# Shaping a minibinder against a DUF2513 domain-containing protein

The target is a DUF2513 domain-containing protein from Limosilactobacillus reuteri.

Target sequence: MNNEDYTKLYNTLLNGINKYDCSDNGQLITQMSKAGAFEYFFSNLSLGEVRLSKEINRALLNLKEDGMIRATVTPIKLGQYIFTFDGLTTKGHNYLAVANTPKAWRNLKKALDEAGVPLTPSSAGKFIGKLFS

Starting binder sequence: DELDDWEEAPSPHGRALALQFLAGRLELIVEQGGDLDSPEVRRAIRVIERAFRLYEELPEEDRDRYREALEILREYVRALGLEIARR

Co-folded model of the target and the binder:
């Protein structure tokens, strides 16, 4: 998955965590799947659900590690994880405020491109962090 | 009772994704020593068994798309069934 598509998945998951107020990733992914949130990845990127689930788990781990969400992680059988969510941090809310504003997000992407910096959740998060500091 | 909402996903891939994560939630309930005879666990087993029947009824070309998710679900159903039989 290239950087831009991974960033799309990351932002989509963060939006889902904020919107649905689910207690765990099982309920979260169910509500997001019901809403069609993952259809882009199935149809446009031709990902299978097993491969996408691995990317989702990686993105959820990174959301926690990046300080965007409060969550606990419990490993379970078959190489899977349970995430128990306790909402977004201030950093997560600030990230979403930019990511969900089309003009602001376009300006962020343009600034990164002019600086020769690839768009990733990390580069976007650093840029956004400076805006709120 | 969000356990049944997986059927509302607009694509077979989206439904399989949701089932894969719901199966993990059921494993957590079992690992934490929950009541295996509870209405919640029995309903969850019925949801998984219904998902098996839906996948088995799909045309063969669609079934290949779900095969890994179906294998994961079979393992969870087998494990739950064995645990219930031990009681």
């Amino acid at each position: 998955m290239n950087n831009e598509d991974y960033t799309k998945l990351y932002n989509t998951l963060l939006n889902g965590i904020n919107k649905y107020d689910c207690s765990d990733n099982g309920q979260l992914i169910t509500q997001m799947s019901k809403a069609g949130a993952f259809e882009y990845f199935f149809s446009n990127l031709s990902l299978g659900e097993v491969r996408l689930s691995k990317e989702i788990n990686r993105a959820l781990l990174n959301l926690k590690e990046d300080g965007m969400i409060r969550a606990t992680v419990t490993p379970i059988k078959l190489g899977q994880y349970i995430f128990t969510f306790d909402g977004l941090t201030t950093k997560g809310h600030n990230y979403l405020a930019v990511a969900n504003t089309p003009k602001a997000w376009r300006n962020l992407k343009k600034a990164l491109d002019e600086a020769g910096v690839p768009l990733t959740p990390s580069s976007a998060g650093k840029f956004i962090g400076k805006l709120f500091s | 009772d969000e356990l049944d909402d997986w059927e509302e996903a607009p694509s077979p891939h989206g439904r399989a994704l949701a089932l894969q994560f719901l199966a993990g939630r059921l494993e957590l309930i079992v690992e934490q020593g929950g009541d295996l005879d509870s209405p919640e666990v029995r309903r969850a087993i019925r949801v998984i068994e219904r998902a098996f029947r839906l996948y088995e009824e799909l045309p063969e070309e669609d079934r290949d798309r779900y095969r890994e998710a179906l294998e994961i679900l079979r393992e969870y159903v087998r494990a739950l069934g064995l645990e219930i039989a031990r009681r």

Every structure and every change in binding described here is a computed prediction, and none has been measured.

## The second helix and its neighbors

The first candidate makes the replacement F21K in the binder's second helix, where F21 rests against N25, I29, S53 and I56 of the target. Compared with the baseline, which is the best design so far, predicted binding is weaker. No reliable pose emerges, so the lysine's contacts are unknown. A likely reason is that a charged, flexible side chain substitutes poorly for an aromatic ring beside two isoleucines. The starting design remains the baseline.

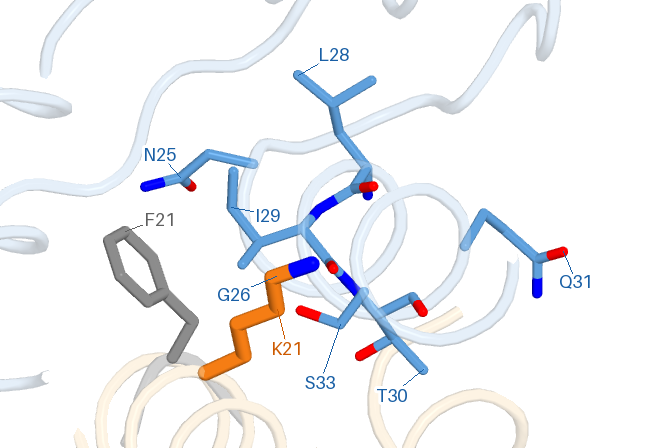
F21K, laid onto the baseline's pose near target N25, I29 and S33, with the old side chain in gray, the new one in orange and target residues in blue. Only one of the repeated predictions is pictured each time, with dashes for its possible hydrogen bonds; a bond that most other predictions lack is treated as absent in the text.

Farther along this helix, binder E27 lies against target K77 and hydrogen-bonds to its backbone. The replacement E27N is predicted to leave binding about as it is. The shorter, neutral asparagine only grazes target I76 and K77. Elsewhere, binder F21 gains contact with target N57, while binder R25 loses contact with target Q27. The hydrogen bond thus appears dispensable, but nothing is gained overall and E27 stays.

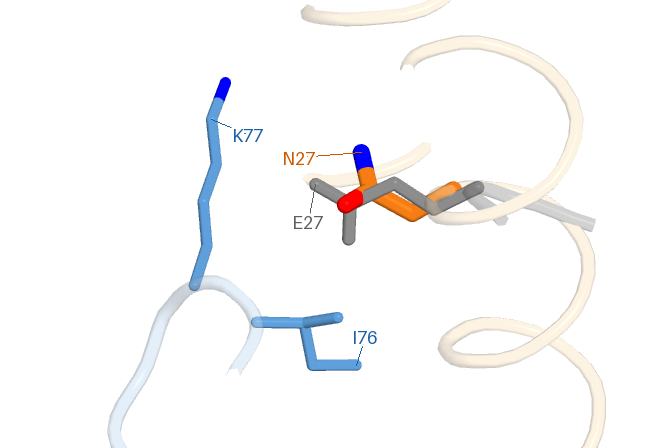
E27N beside target I76 and K77.

The next candidate combines L17A and Y76R. Binder L17, in the second helix, sits among target I29, F38, F42, E49, S53 and I56, while binder Y76, in the fourth, leans on target L78. With these replacements, the modelled interaction is undermined, and the binder cannot be placed with confidence. Alanine would leave a cavity among largely nonpolar residues, and arginine would bring a charge to a leucine contact. Either could be responsible, and neither is kept.

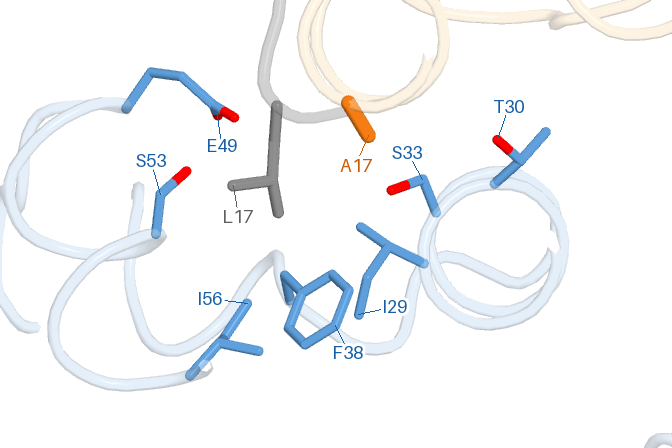
L17A among target I29, F38, E49, S53 and I56.

## The first loop and the fourth helix

Another pairing joins A9R with Y76H. Binder A9, in the loop after the first helix, touches target S33, and binder Y76 again starts against target L78. In essence, the pair reduces predicted binding and leaves the pose uncertain. Arginine at position 9 would bring a long cation close to target K34, but this candidate alone cannot separate that effect from the histidine's. The baseline is unchanged.

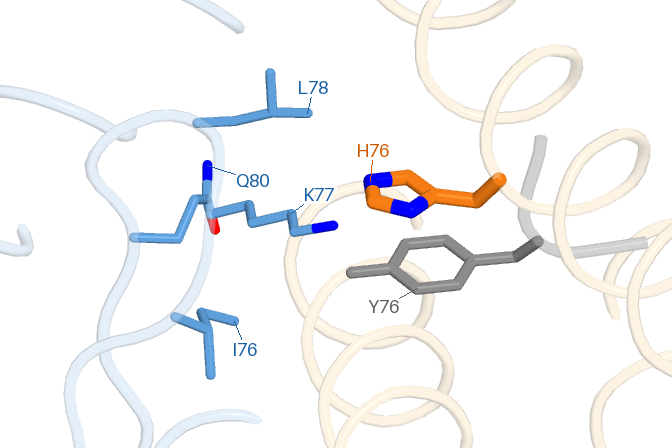
Y76H, made together with A9R, near target I76, K77, L78 and Q80.

Y76H is then made by itself, exchanging the tyrosine on target L78 for a smaller ring. This variant is predicted to bind more strongly and becomes the baseline. Binder H76 keeps the L78 contact, so the contacts do not explain the gain. The comparison does suggest that A9R was the harmful member of the preceding pair.

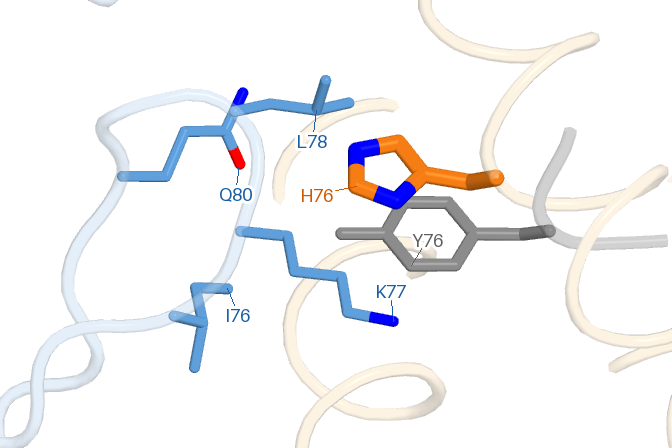
Y76H alone, near target I76, K77, L78 and Q80.

Back in the loop, P10Y replaces a binder proline that lies against target G36 and E39. The modelled interaction loses strength against the baseline. Tyrosine keeps both contacts, and its backbone hydrogen-bonds to that of target S33. Binder L28 shifts from target I76 to T74, however, while binder D5 loses its packing on target K34 and binder L17 its packing on target E49. Proline restricts the backbone, and its removal may unsettle the neighboring helices. P10 is retained.

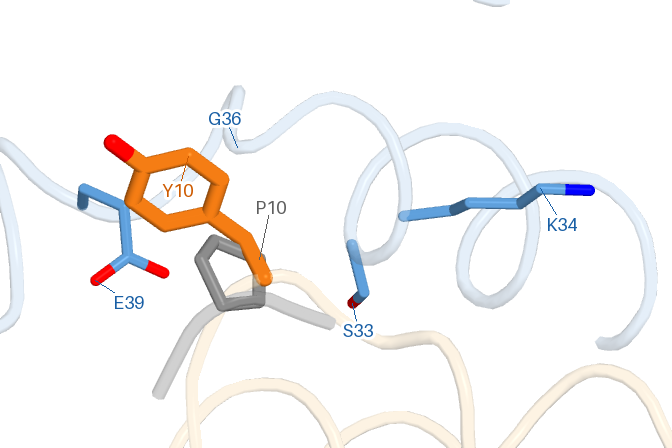
P10Y beside target S33, K34, G36 and E39.

## Around the target's K34 and E49

E8A and A69D alter two separate helices. Binder E8, in the first, forms a salt bridge with target K34, and binder A69, in the fourth, sits against target E49. Relative to the baseline, predicted binding is far weaker, with no dependable pose. Aspartate would place one carboxylate against another at E49, a plausible source of repulsion. The salt bridge is removed in the same step, so the cause is not isolated. The pair is set aside.

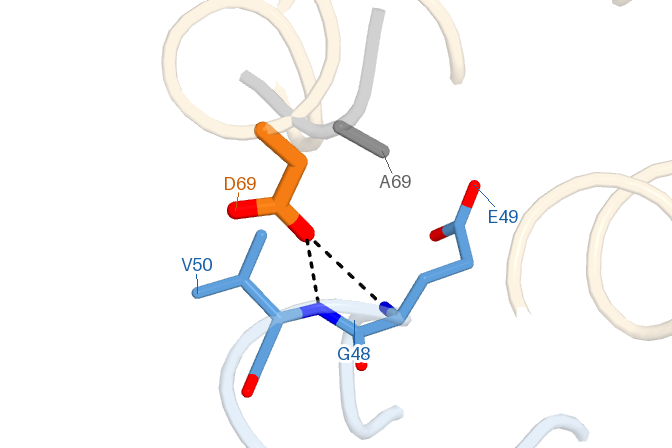
A69D near target G48, E49 and V50.

Y66R changes a fourth-helix residue of the binder that only brushes target E49. Its computed effect is to weaken binding. Although the charges are complementary, arginine also barely reaches E49 and forms no salt bridge. Binder E27 gains contact with target I76, but binder L17 and R25 lose their packing on target E49 and D24, respectively. An opposite charge nearby seems of little use without the geometry to pair it. Y66 stays.

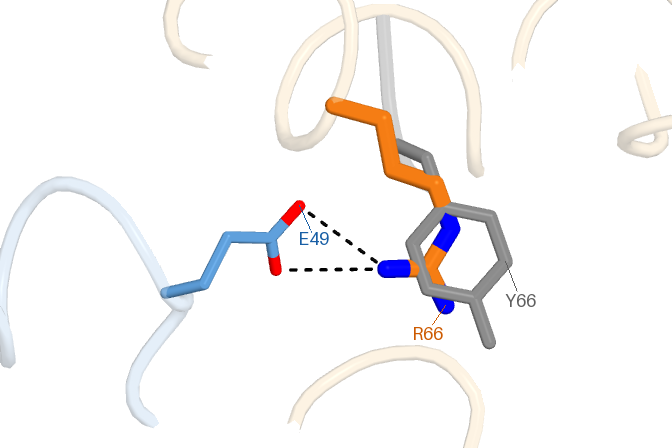
Y66R near target E49.

The following candidate carries D5R and P10I. Binder D5, in the first helix, hydrogen-bonds to target Q31 and lies against K34, while binder P10 meets target G36 and E39. Owing to these replacements, the predicted interaction is severely undermined, and no trustworthy pose is found. Charge reversal beside K34 could be costly, as could losing the proline, which would agree with P10Y. Both original residues remain.

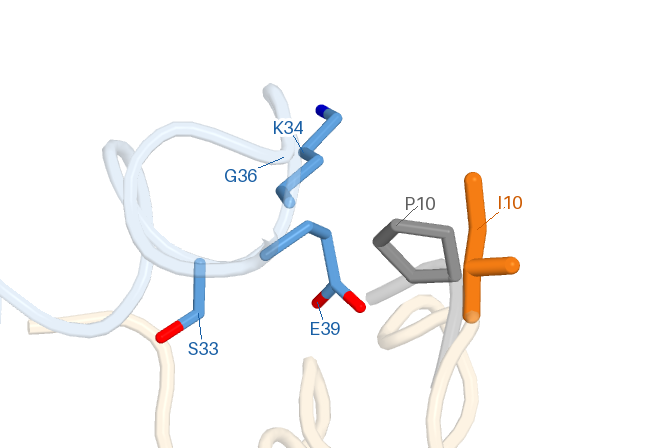
P10I, laid onto the baseline's pose near target S33, K34, G36 and E39.

## The first two helices and the target's K77 strand

E2D shortens a first-helix residue of the binder that hardly reaches target Q27 and T30. It comes with F21L, at the binder ring that covers target N25, I29, S53 and I56. The net effect is a large reduction in predicted binding, and the pose becomes unreliable. Since E2 makes so little contact, F21L is the likelier cause, though it is not tested alone. Read with F21K, this suggests that the site needs the ring's size and shape as well as its nonpolar character. Neither replacement is kept.

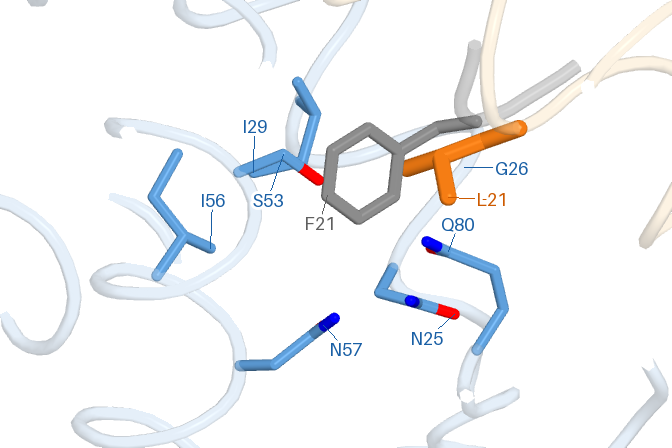
F21L among target N25, I29, S53, I56 and N57.

Next, E8R reverses the binder charge that pairs with target K34, and H76I replaces the binder histidine on target L78. This variant probably binds less strongly, according to the prediction. Binder R8 still lies against K34, but now sets two positive charges side by side. Binder I76 keeps the L78 contact, while binder L28 loses touch with the target's own I76. Repulsion is a reasonable explanation, although losing the histidine may also matter. The baseline holds.

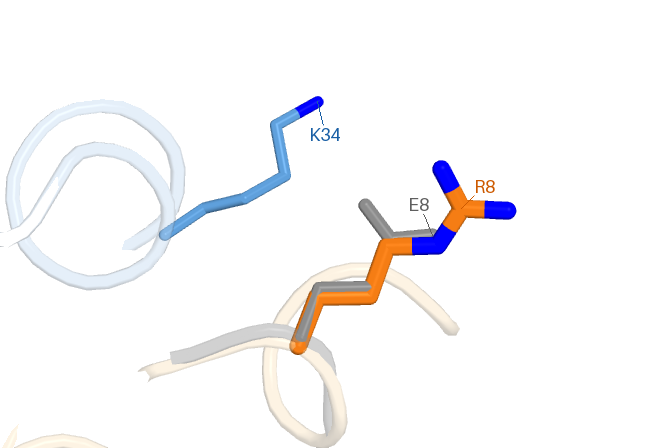
E8R beside target K34.

E27D shortens the binder glutamate, which in the present baseline simply rests against target K77. The interaction is predicted to lose strength. Yet aspartate keeps that contact and adds both a salt bridge to K77 and a hydrogen bond to its backbone, while binder A18 loses contact with target T30. The local contacts do not account for the result. As with E27N, polar bonding here is a poor guide to the outcome, and E27 stays.

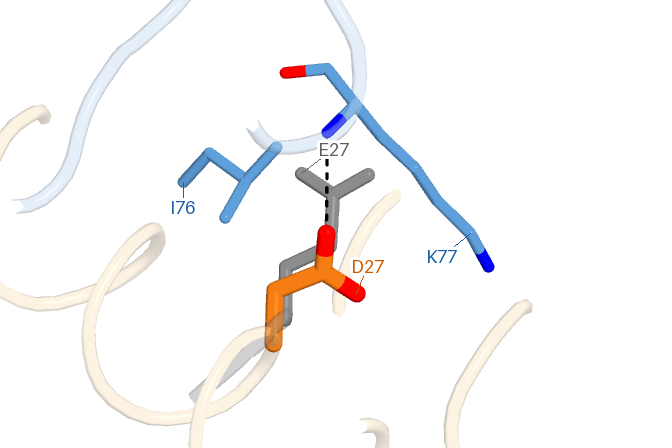
E27D beside target I76 and K77.

## Along the target's helices

A9I and Q20I introduce two isoleucines. Binder A9 touches target S33 from the loop, and binder Q20 hydrogen-bonds to target S53 from the second helix. Against the baseline, predicted binding is stronger, and both replacements are carried forward.

Binder I9 reaches target S33 and K34, while binder I20 trades the hydrogen bond for packing on target E49, V50 and S53. Binder L17 and L28 gain target L52 and T74, respectively. Binder P10 shifts from target G36 and E39 to K34, and binder A18 loses its packing on target T30. Broader nonpolar contact probably helps, since even lysine and glutamate offer hydrocarbon stems to pack against, but neither isoleucine can be credited alone.

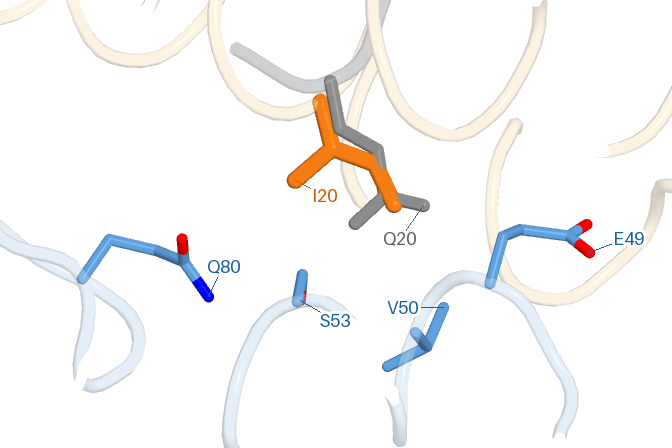
Q20I near target E49, V50, S53 and Q80.

The next candidate combines E8A, H13A and A18S. Binder E8 forms the salt bridge with target K34. In the second helix, binder H13 touches target F42 and hydrogen-bonds to E49, while binder A18 barely meets target I29 and T30. Together, the replacements greatly strengthen predicted binding, and this candidate becomes the baseline.

The alanines keep contact with K34 and F42 but give up the polar bonds, and binder S18 hydrogen-bonds to target T30. Salt bridges appear between binder R65 and target E49 and between binder E75 and target K77, and binder E27 gains contact with target I76. Removing the histidine may free E49 for R65, though the individual contributions are unresolved. E8A is evidently acceptable here, which casts more suspicion on A69D in the earlier pairing.

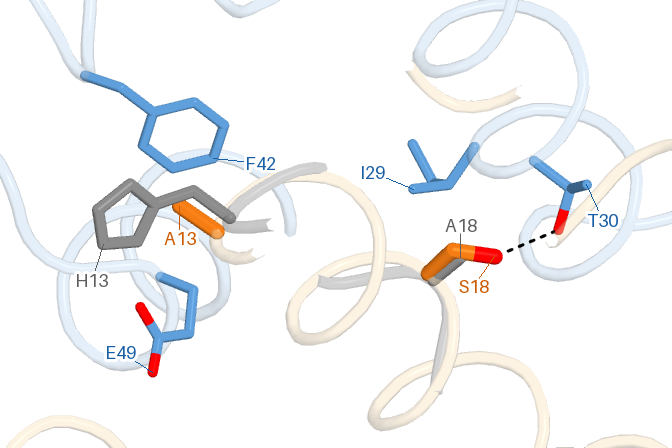
H13A and A18S near target I29, T30, F42 and E49.

## Around the target's V50 and L78

G14A, D64E and I72V are each conservative replacements. Binder G14, in the second helix, skims target S33 and F42. In the fourth helix, binder D64 has no stable target contact, and binder I72 spans target V50 and L78. With this combination, the modelled interaction is badly undermined, and it is not adopted.

Binder A14 only grazes target S33, E39 and F42, binder E64 remains out of steady contact, and binder V72 keeps both partners. However, binder E75 loses its salt bridge to target K77, and binder H76 loses target I76 and Q80. The shorter valine may loosen this edge, or the added methyl at position 14 may shift the helix, but the contacts do not clearly explain so large a loss.

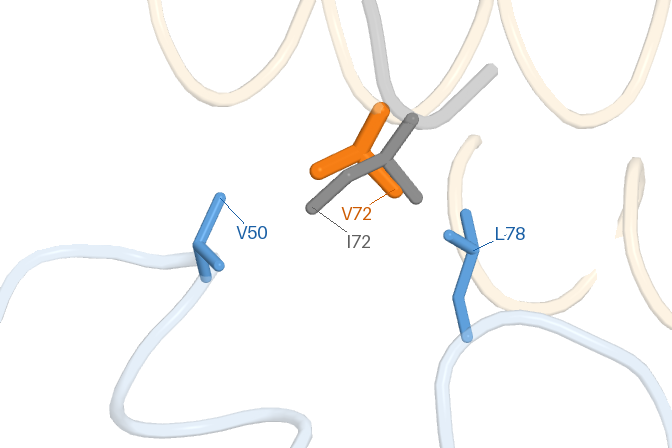
I72V between target V50 and L78.

I72V also appears with P10K and R25K. Binder I72 spans target V50 and L78, binder P10 now touches target K34 and E39, and binder R25, in the second helix, pairs with target D24 and lies on I82. Overall, these replacements reduce predicted binding, and the baseline stands.

Binder K10 has no steady contact, K25 keeps the salt bridge but leaves target I82, and V72 no longer reaches target L78. Binder H76 gains a hydrogen bond to target Q80, but both it and binder E27 lose target I76. The bridge from binder E75 to target K77 disappears again, which hints that I72 supports this edge, although valine is never tried alone.

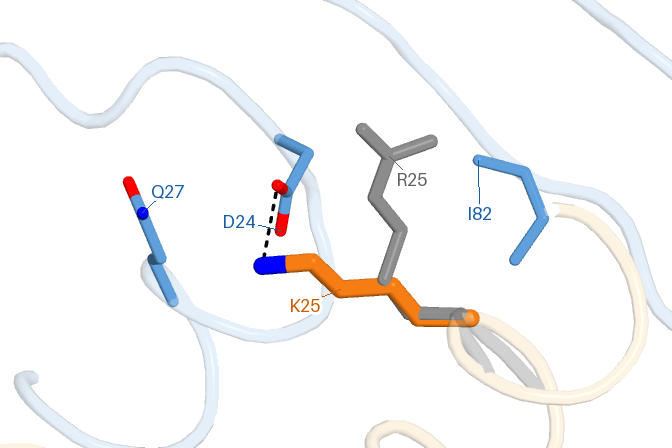
R25K near target D24, Q27 and I82.

## What the target asks of a binder

The best design carries E8A, A9I, H13A, A18S, Q20I and Y76H. It is predicted to bind far more strongly than the starting design, with a confidently modelled interface.

Final binder sequence: DELDDWEAIPSPAGRALSLIFLAGRLELIVEQGGDLDSPEVRRAIRVIERAFRLYEELPEEDRDRYREALEILREHVRALGLEIARR

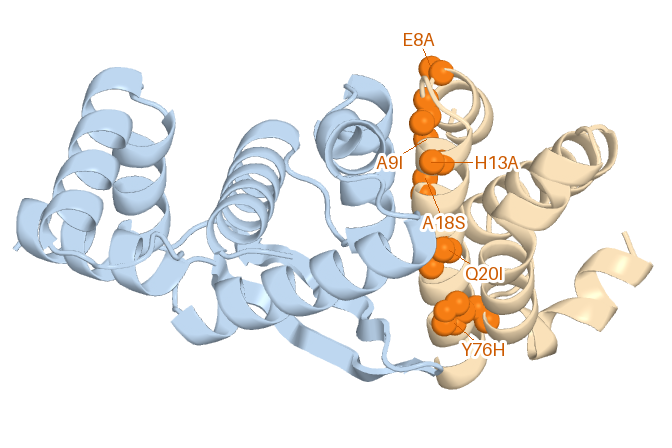
The final complex, with the target in pale blue, the binder in pale orange and side chains that differ from the start as orange spheres.

The predictions favor a nonpolar center on the binder's second helix: L17 among target I29, F38, F42 and I56, and aromatic F21 on target I29 and I56. Isoleucines at binder positions 9 and 20 are favored as a pair, and small residues at 8, 13 and 18 as a group, with S18 bonding to target T30. Binder H76 is preferred over tyrosine on target L78, and I72 is best left spanning target V50 and L78. Around this center, the favored design matches charges, pairing binder D5, R25, R65 and E75 with target K34, D24, E49 and K77, respectively.

The predictions argue against replacing binder P10, shrinking L17 or F21, and placing positive charge by target K34 or negative charge by target E49, though much of this evidence comes from combined replacements. They also discourage judging a design by its polar bonds alone, since an added bond can accompany weaker predicted binding and a surrendered one can accompany a better overall fit.